# Replacements in a nanobody against a Neisseria gonorrhoeae phage associated protein

Target, phage associated protein: MKNAVYAHQIETDLYDGCYISTTTDKEIAKKFATSSGIENGYIYVLNRDLFGQYSIFEYEVEHPENPDEKEVTIRAEDCGCIPEEVIIAKELIEIN

Starting nanobody, numbered sequentially: EVQLVESGGGLVQAGGSLRLSCVASGIISSTNGMAWYRQPPGNERDWVATIFEDRTNYADSVKGRFTVSRDNAKNTLYLQMNSLEPEDTATYYCWDALNYIWGQGTLVTVSS

Modelled complex:
């Protein structure tokens, strides 16, 4: 199992719930971060080994619409932002 | 392409100290977290310590005994291990989070 997941956003949207979509596939995260090539965006590398220490829960999609996206849904306890302590890399993805 | 090479492992008596080094062939930056992992004989690879920007984090089993640091000018990550116990016996691996690259490991054996 990969010890990291990639996210294109790290804040929960309390309006739409407490969940953040991540993926184990860096290239998929890049596509989401750039809105499929429309704008520059960031990806964040999250260390899964820190999730227990910082009360972050993982959920695998039981019946994924697109299993090639390798989605891992996460949420912080209390529906807060993902603690910055689990972020271990940040990369700007530029469109040409 | 980044490559990571660990060194500094060896045989040490319980209560002793070792300093591990991990030299990166590319530039290490504050936006790229790095970590130490260890794999005890016959067991899974376990997380030990992480450094990202100015933040460090440690597994409970090593808090107070191990210190992770890095020297960006030398592209080197360090792990200072004090008060070693036989349970610390493992192959220690360096990990680069941004590039998702593992080193080949360095063996630490702690005898009683």
């Amino acid at each position: 199992m990969k010890n990291a997941v990639y996210a294109h956003q790290i804040e929960t949207d309390l309006y739409d719930g407490c969940y953040i979509s991540t993926t184990t596939d860096k290239e998929i995260a890049k596509k989401f971060a750039t809105s499929s090539g429309i704008e520059n965006g960031y990806i964040y590398v999250l260390n899964r080994d820190l999730f227990g220490q910082y009360s972050i829960f993982e959920y695998e999609v039981e019946h994924p619409e697109n299993p090639d996206e390798k989605e891992v849904t996460i949420r912080a306890e209390d529906c807060g932002c993902i603690p910055e302590e689990v972020i271990i890399a940040k990369e700007l993805i530029e469109i040409n | 392409e980044v490559q990571l090479v660990e060194s500094g492992g060896g045989l040490v008596q319980a209560g002793g100290s070792l300093r591990l080094s991990c030299v990166a062939s590319g530039i290490i930056s504050s936006t790229n977290g790095m970590a130490w992992y260890r794999q005890p004989p016959g067991n899974e690879r376990d997380w030990v310590a992480t450094i990202f920007e100015d933040r460090t984090n440690y597994a409970d089993s090593v808090k107070g005994r191990f210190t992770v640091s890095r020297d960006n000018a030398k592209n080197t990550l360090y792990l200072q291990m004090n008060s070693l116990e036989p349970e610390d016996t493992a192959t220690y691996y360096c990990w680069d989070a941004l590039n998702y690259i593992w080193g080949q490991g360095t063996l630490v054996t702690v005898s009683s």

All structures and binding outcomes here were predicted by computation, and none was measured in an assay.

## R55K and Y100I

Binder Arg55 formed a salt bridge with target Glu84, while binder Tyr100 lay against target Lys2, Asn3 and Ala4. Predicted affinity fell with this pair of replacements. No reliable pose emerged, but losing the tyrosine's ring and its hydrogen bonds to target Asn3 may have contributed.

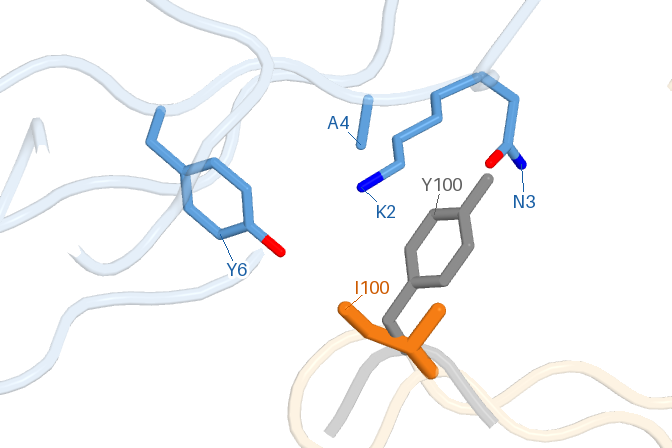
Y100I beside target Lys2, Asn3, Ala4 and Tyr6, with the old side chain gray, the new orange and target residues blue. In every panel, a dashed line is a polar contact in that particular model; the description keeps to bonds found in a majority of the models.

## F52T and D54G

In CDR2, binder Phe52 covered target Ile87, Ile88 and Ala89, whereas binder Asp54 had no steady partner. Predicted affinity fell sharply, and the mutant could not be placed with confidence. Threonine was perhaps too small and polar for this hydrophobic patch.

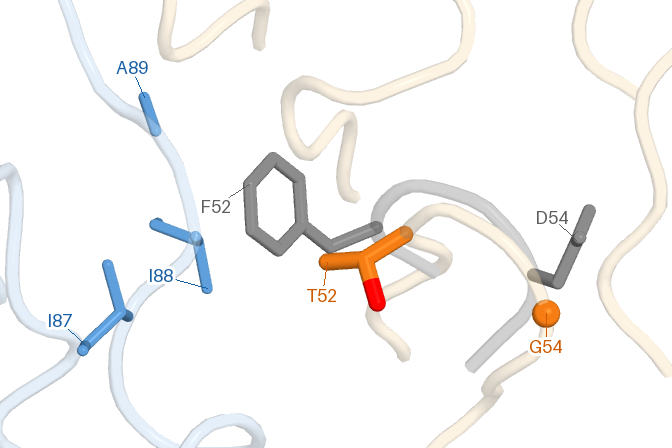
F52T and D54G with target Ile87, Ile88 and Ala89.

## T31A and F52L

Binder Thr31, in CDR1, shared a backbone hydrogen bond with target Lys90, and binder Phe52 covered the hydrophobic patch. Predicted affinity was about unchanged, so the starting design remained the parent, the best design so far. Binder Ala31 only grazed target Ala89, but Leu52 still packed against target Ile88, suggesting that an aliphatic side chain could stand in for the ring.

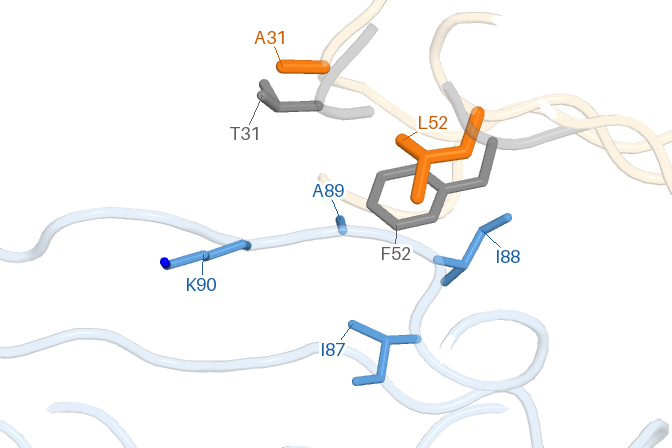
F52L and T31A with target Ile87 to Lys90.

## T31Y and W95H

Binder Thr31 bonded to the target backbone, and Trp95 in CDR3 rested on target Asn3, Ala4 and Ile88. A large fall in predicted affinity followed. The pose was uncertain, but the smaller, more polar histidine probably could not span the same surface.

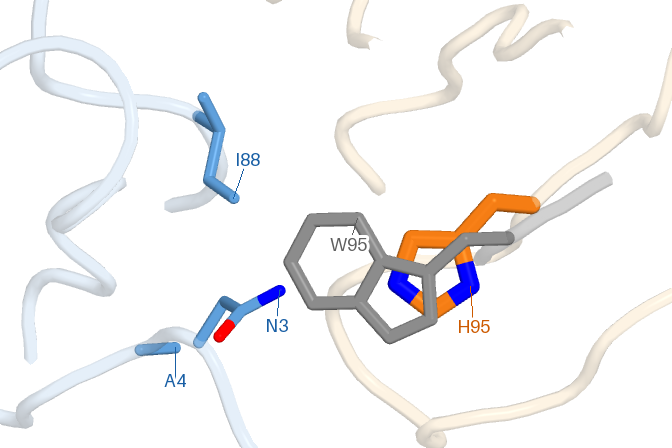
W95H with target Asn3, Ala4 and Ile88.

## Y58I and Y100W

Binder Tyr58, in CDR2, only brushed target Gln53, while Tyr100 in CDR3 lay along the target's N-terminus. Predicted affinity rose, and this mutant became the parent.

Binder Ile58 made no steady contact. Trp100 packed against target Ala4, Val5, Tyr6, Thr24 and Val45 and hydrogen-bonded to Tyr6. Elsewhere, the binder lost Thr31's bond to target Lys90, Arg55's salt bridge and Leu98's contact with target Ala89. The larger indole's reach across the target's strands probably outweighed these losses, although neither replacement was tried alone.

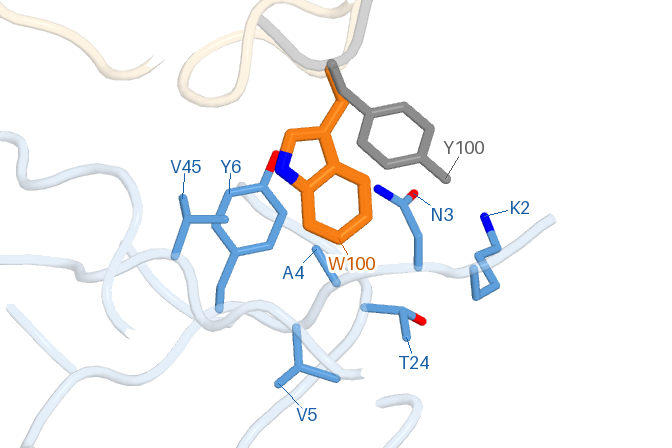
Y100W with target Lys2 to Tyr6, Thr24 and Val45.

## G33Y and N99T

Binder Gly33, in CDR1, made a backbone hydrogen bond with target Ile88, while Asn99 in CDR3 had no steady contact. Predicted affinity fell steeply, leaving no dependable pose. Where two backbones approached so closely, there was probably little room for a ring.

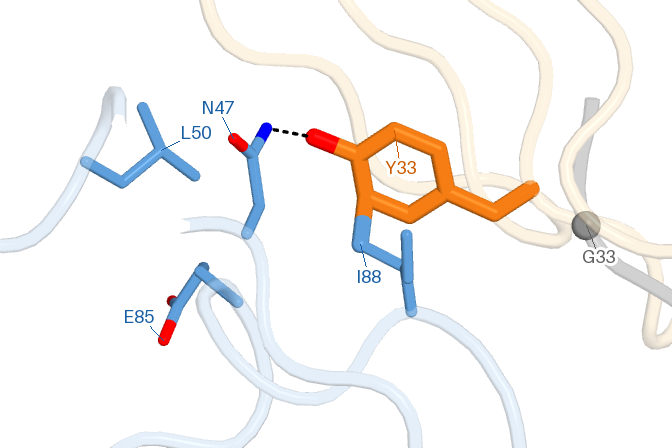
G33Y with target Asn47, Leu50, Glu85 and Ile88.

## F52I and L98H

Binder Phe52 sat on the hydrophobic patch, and Leu98 in CDR3 leaned on target Glu91. The pair brought a large fall in predicted affinity and an unresolved pose. Isoleucine branches nearer the backbone than leucine and may have fitted poorly, but the histidine could equally have been responsible.

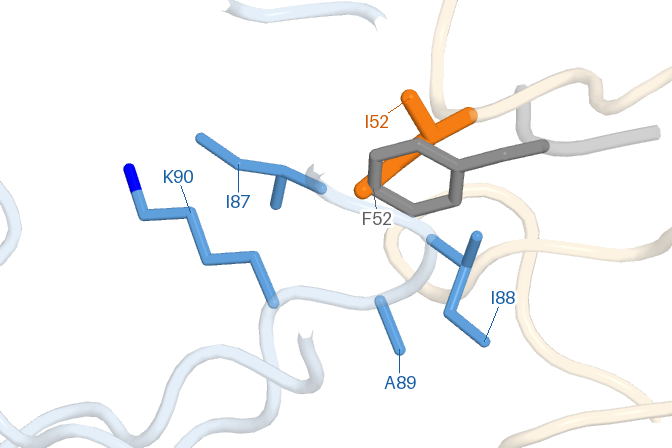
F52I with target Ile87 to Lys90.

## T31D and N99T

Neither Thr31 nor Asn99 of the binder touched the target steadily in the parent. Predicted affinity rose, and both replacements were carried forward. The new residues also lacked steady partners, so contacts did not explain the gain. The tolerance of N99T here suggested that G33Y had caused the earlier fall.

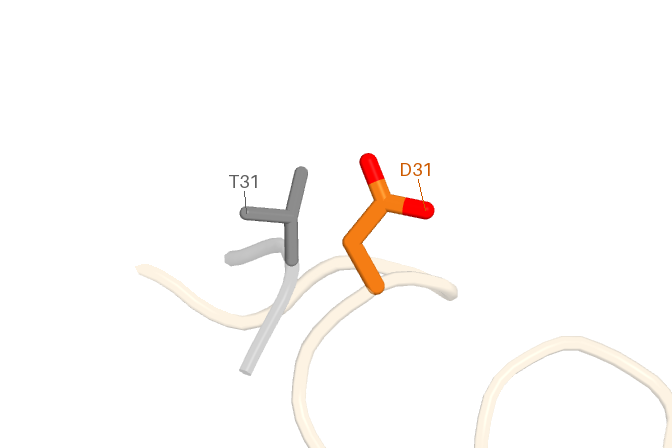
T31D, with no target residue near enough to draw.

## T50I and A97M

Binder Thr50, in CDR2, hydrogen-bonded to target Asn47, and both it and Ala97 in CDR3 touched target Ile88. Predicted affinity fell far below the parent's, with no trustworthy pose. Isoleucine's side chain cannot hydrogen-bond, and methionine may have crowded the interface.

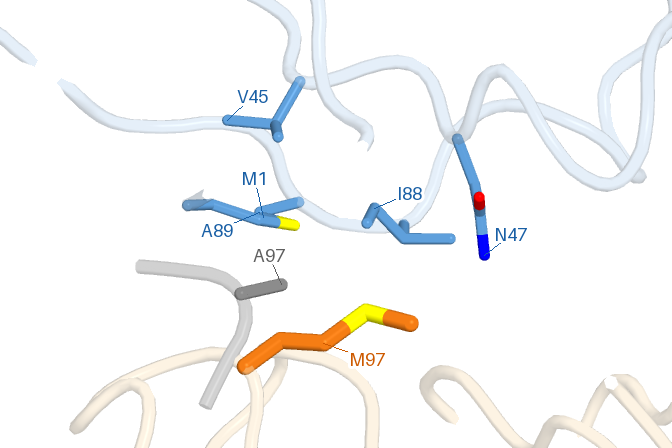
A97M with target Val45, Asn47, Ile88 and Ala89.

## T50S and A97R

These replacements altered the same two binder residues beside target Ile88. Again predicted affinity fell sharply and the placement was uncertain. Serine retained a hydroxyl, which made a long, charged arginine against a nonpolar surface the likelier problem.

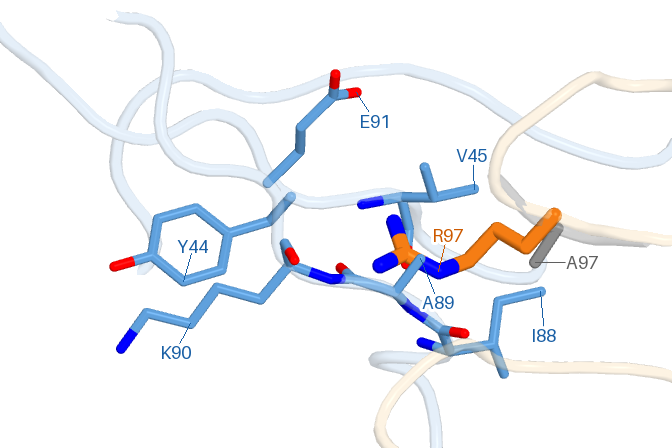
A97R overlaid on the parent's pose, with target Tyr44, Val45 and Ile88 to Glu91.

## T50G and R55F

Binder Thr50 bonded to target Asn47. In this parent, binder Arg55 again formed its salt bridge with target Glu84 and also bonded to the backbones of target Glu84 and Ile87. Predicted affinity fell heavily. New contacts could not be assigned, but neither new side chain could supply those polar interactions, a plausible reason for the loss.

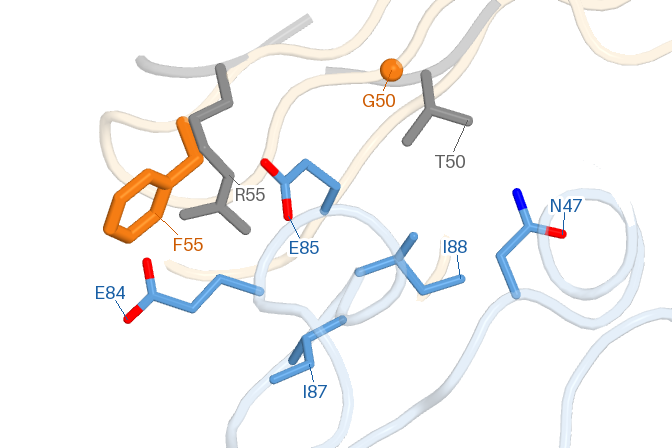
R55F and T50G with target Asn47, Glu84, Ile87 and Ile88.

## R55L and W95T

Binder Arg55 engaged target Glu84 and Ile87, while binder Trp95 bridged the target's N-terminus and Ile88. The fall in predicted affinity was large, and no clear pose emerged. Removing a charge and a broad aromatic surface probably weakened two parts of the interface at once.

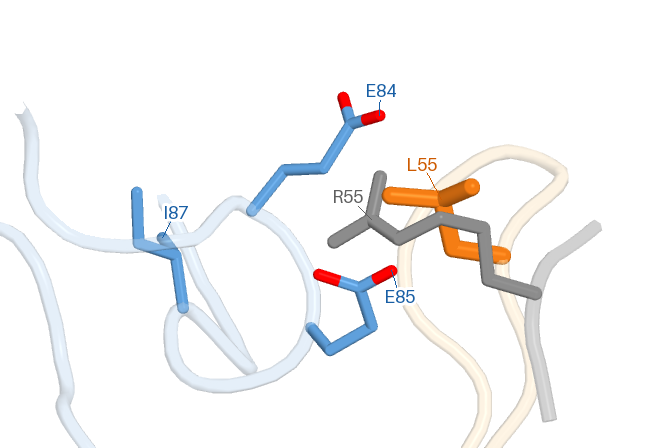
R55L with target Glu84, Glu85 and Ile87.

## G33F and F52V

Binder Gly33 and Phe52 both met target Ile88, through backbone and side chain respectively. Predicted affinity fell steeply, without a reliable pose. Added bulk at 33 may have held the backbones apart, while valine may have left the patch uncovered.

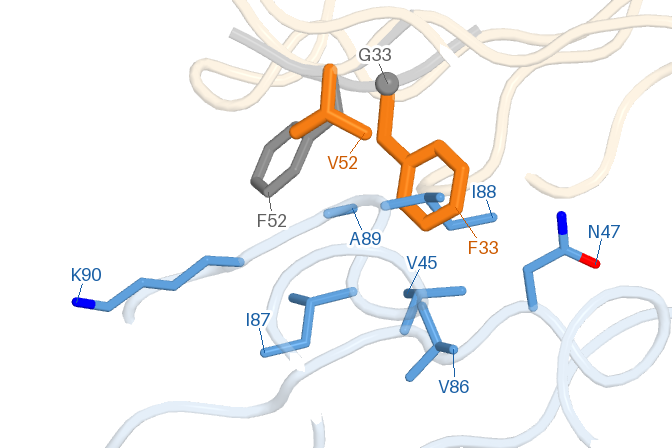
F52V and G33F overlaid on the parent's pose, with target Val45, Asn47 and Val86 to Lys90.

## D31S and A97W

Binder Asp31 had no steady contact, whereas binder Ala97 sat against target Ile88. This mutant showed a large fall in predicted affinity. Its placement was unresolved, but tryptophan was probably too large for the space a methyl group had occupied.

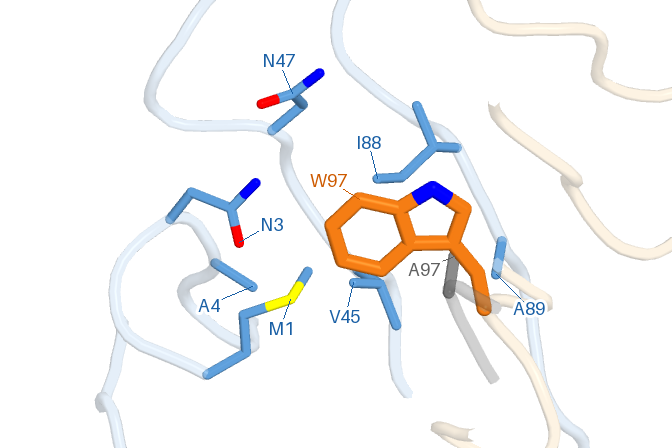
A97W with target Asn3, Ala4, Val45 and Ile88.

## G33H and L98Y

Binder Gly33 paired with the backbone of target Ile88, and binder Leu98 touched target Glu91. Predicted affinity fell sharply, and the pose became uncertain. Crowding at 33 again offered an explanation, though the tyrosine's effect could not be separated.

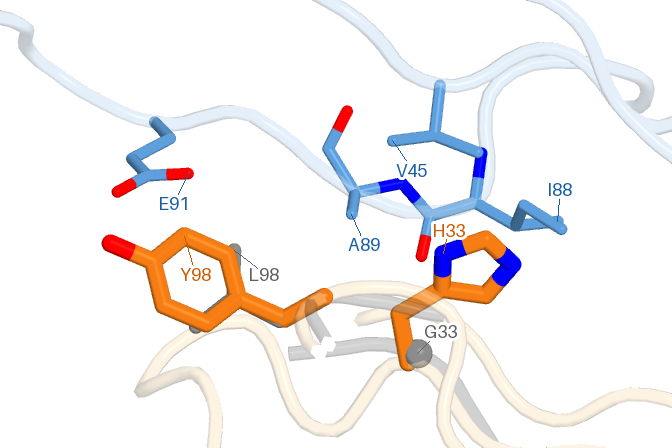
G33H and L98Y overlaid on the parent's pose, with target Val45, Ile88, Ala89 and Glu91.

## R55N and A97G

Binder Arg55 reached target Glu84 and Ile87, and binder Ala97 touched target Ile88. Shortening both gave a steep fall in predicted affinity and no dependable pose. Asparagine lacks arginine's reach and charge, and glycine lacks alanine's methyl group, so either loss may have mattered.

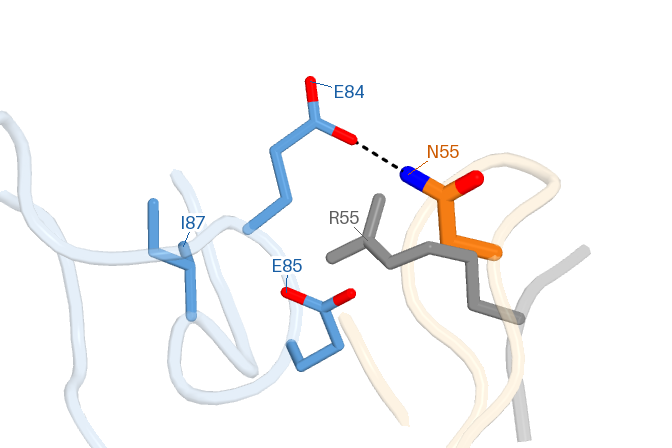
R55N with target Glu84, Glu85 and Ile87.

## F52V and W95R

The binder's Phe52 and Trp95 rings both lay against target Ile88. Predicted affinity fell greatly when they were replaced. No convincing arrangement emerged, plausibly because hydrophobic cover shrank just as a charge was introduced.

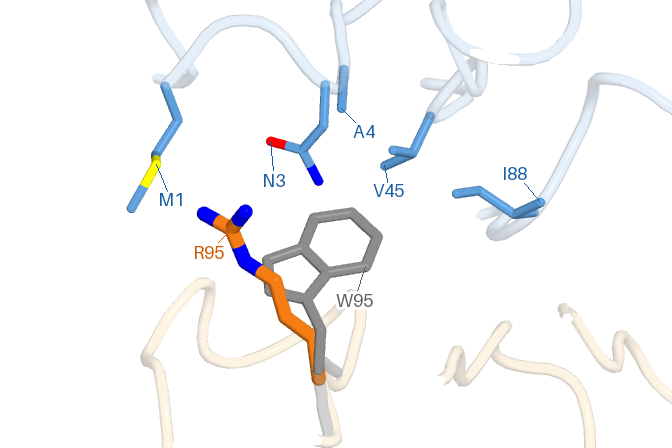
W95R overlaid on the parent's pose, with target Asn3, Ala4, Val45 and Ile88.

## T50E and N57V

Binder Thr50 contacted target Asn47 and Ile88. Asn57, also in CDR2, rested on target Leu50 and hydrogen-bonded to target Tyr54. Predicted affinity rose, making this mutant the parent.

Binder Glu50 kept both the bond to target Asn47 and the packing against target Ile88. Val57 lay against target Glu85, and binder Trp100 regained contact with target Thr24. Glutamate may have suited the site by combining a polar tip with a nonpolar stem, but the gain could not be assigned to either replacement alone.

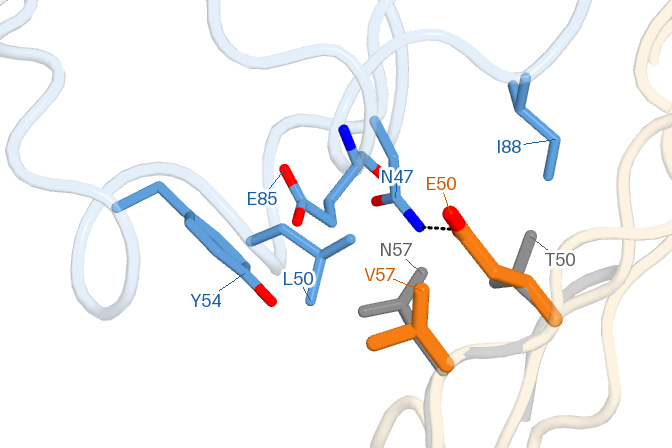
T50E and N57V with target Asn47, Leu50, Tyr54, Glu85 and Ile88.

## G33D and F52Y

Binder Gly33 bonded to target Ile88, within the patch covered by binder Phe52. Predicted affinity fell far, with no reliable pose, and the parent was kept. Aspartate may have disrupted the backbone pairing, and tyrosine's hydroxyl may have been costly to bury.

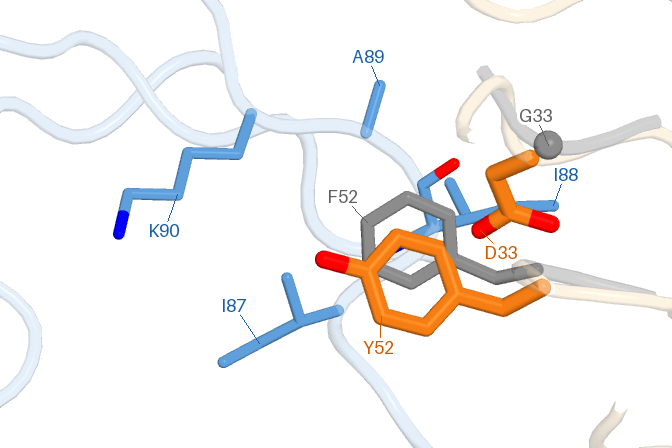
F52Y and G33D overlaid on the parent's pose, with target Ile87 to Lys90.

## The resulting design

The best design carried T31D, T50E, N57V, Y58I, N99T and Y100W. Its predicted affinity had risen far above that of the start, and its interface was modelled with confidence.

Final sequence: EVQLVESGGGLVQAGGSLRLSCVASGIISSDNGMAWYRQPPGNERDWVAEIFEDRTVIADSVKGRFTVSRDNAKNTLYLQMNSLEPEDTATYYCWDALTWIWGQGTLVTVSS

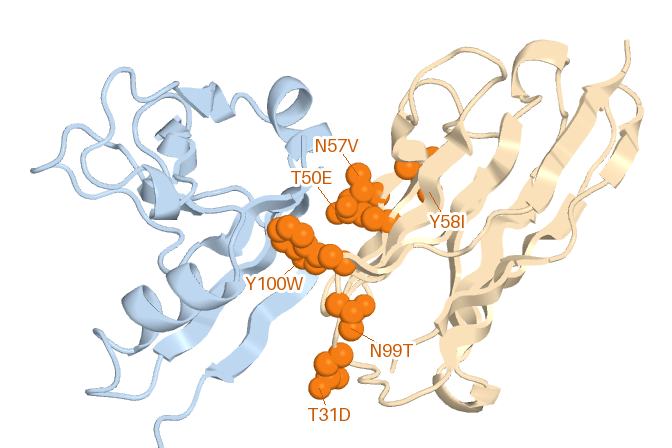
The final complex, with the target pale blue, the binder pale orange and the replaced side chains as orange spheres.

## What the predictions favored

The modelled interface centred on target Ile88. Around it, the predictions favored a binder with glycine at 33 for backbone pairing, alanine at 97, tryptophan at 95, and phenylalanine or leucine at 52. They also favored tryptophan at binder position 100, reaching target Tyr6 and Val45.

Among polar contacts, the favored binder offered Glu50 to target Asn47 and Arg55 to the backbones of target Glu84 and Ile87, although the salt bridge came and went. Binder Val57 and Leu98 packed against target Glu85 and Glu91 respectively. Framework Tyr37, Trp47 and Trp102 also made contact but were never varied.

The predictions disfavored binders that added a bulky or charged side chain at 33, resized Ala97, replaced Trp95 or Arg55, put a β-branched residue at 52, or removed hydrogen bonding at 50. Because every mutant carried two replacements, these preferences for single positions remained inferences.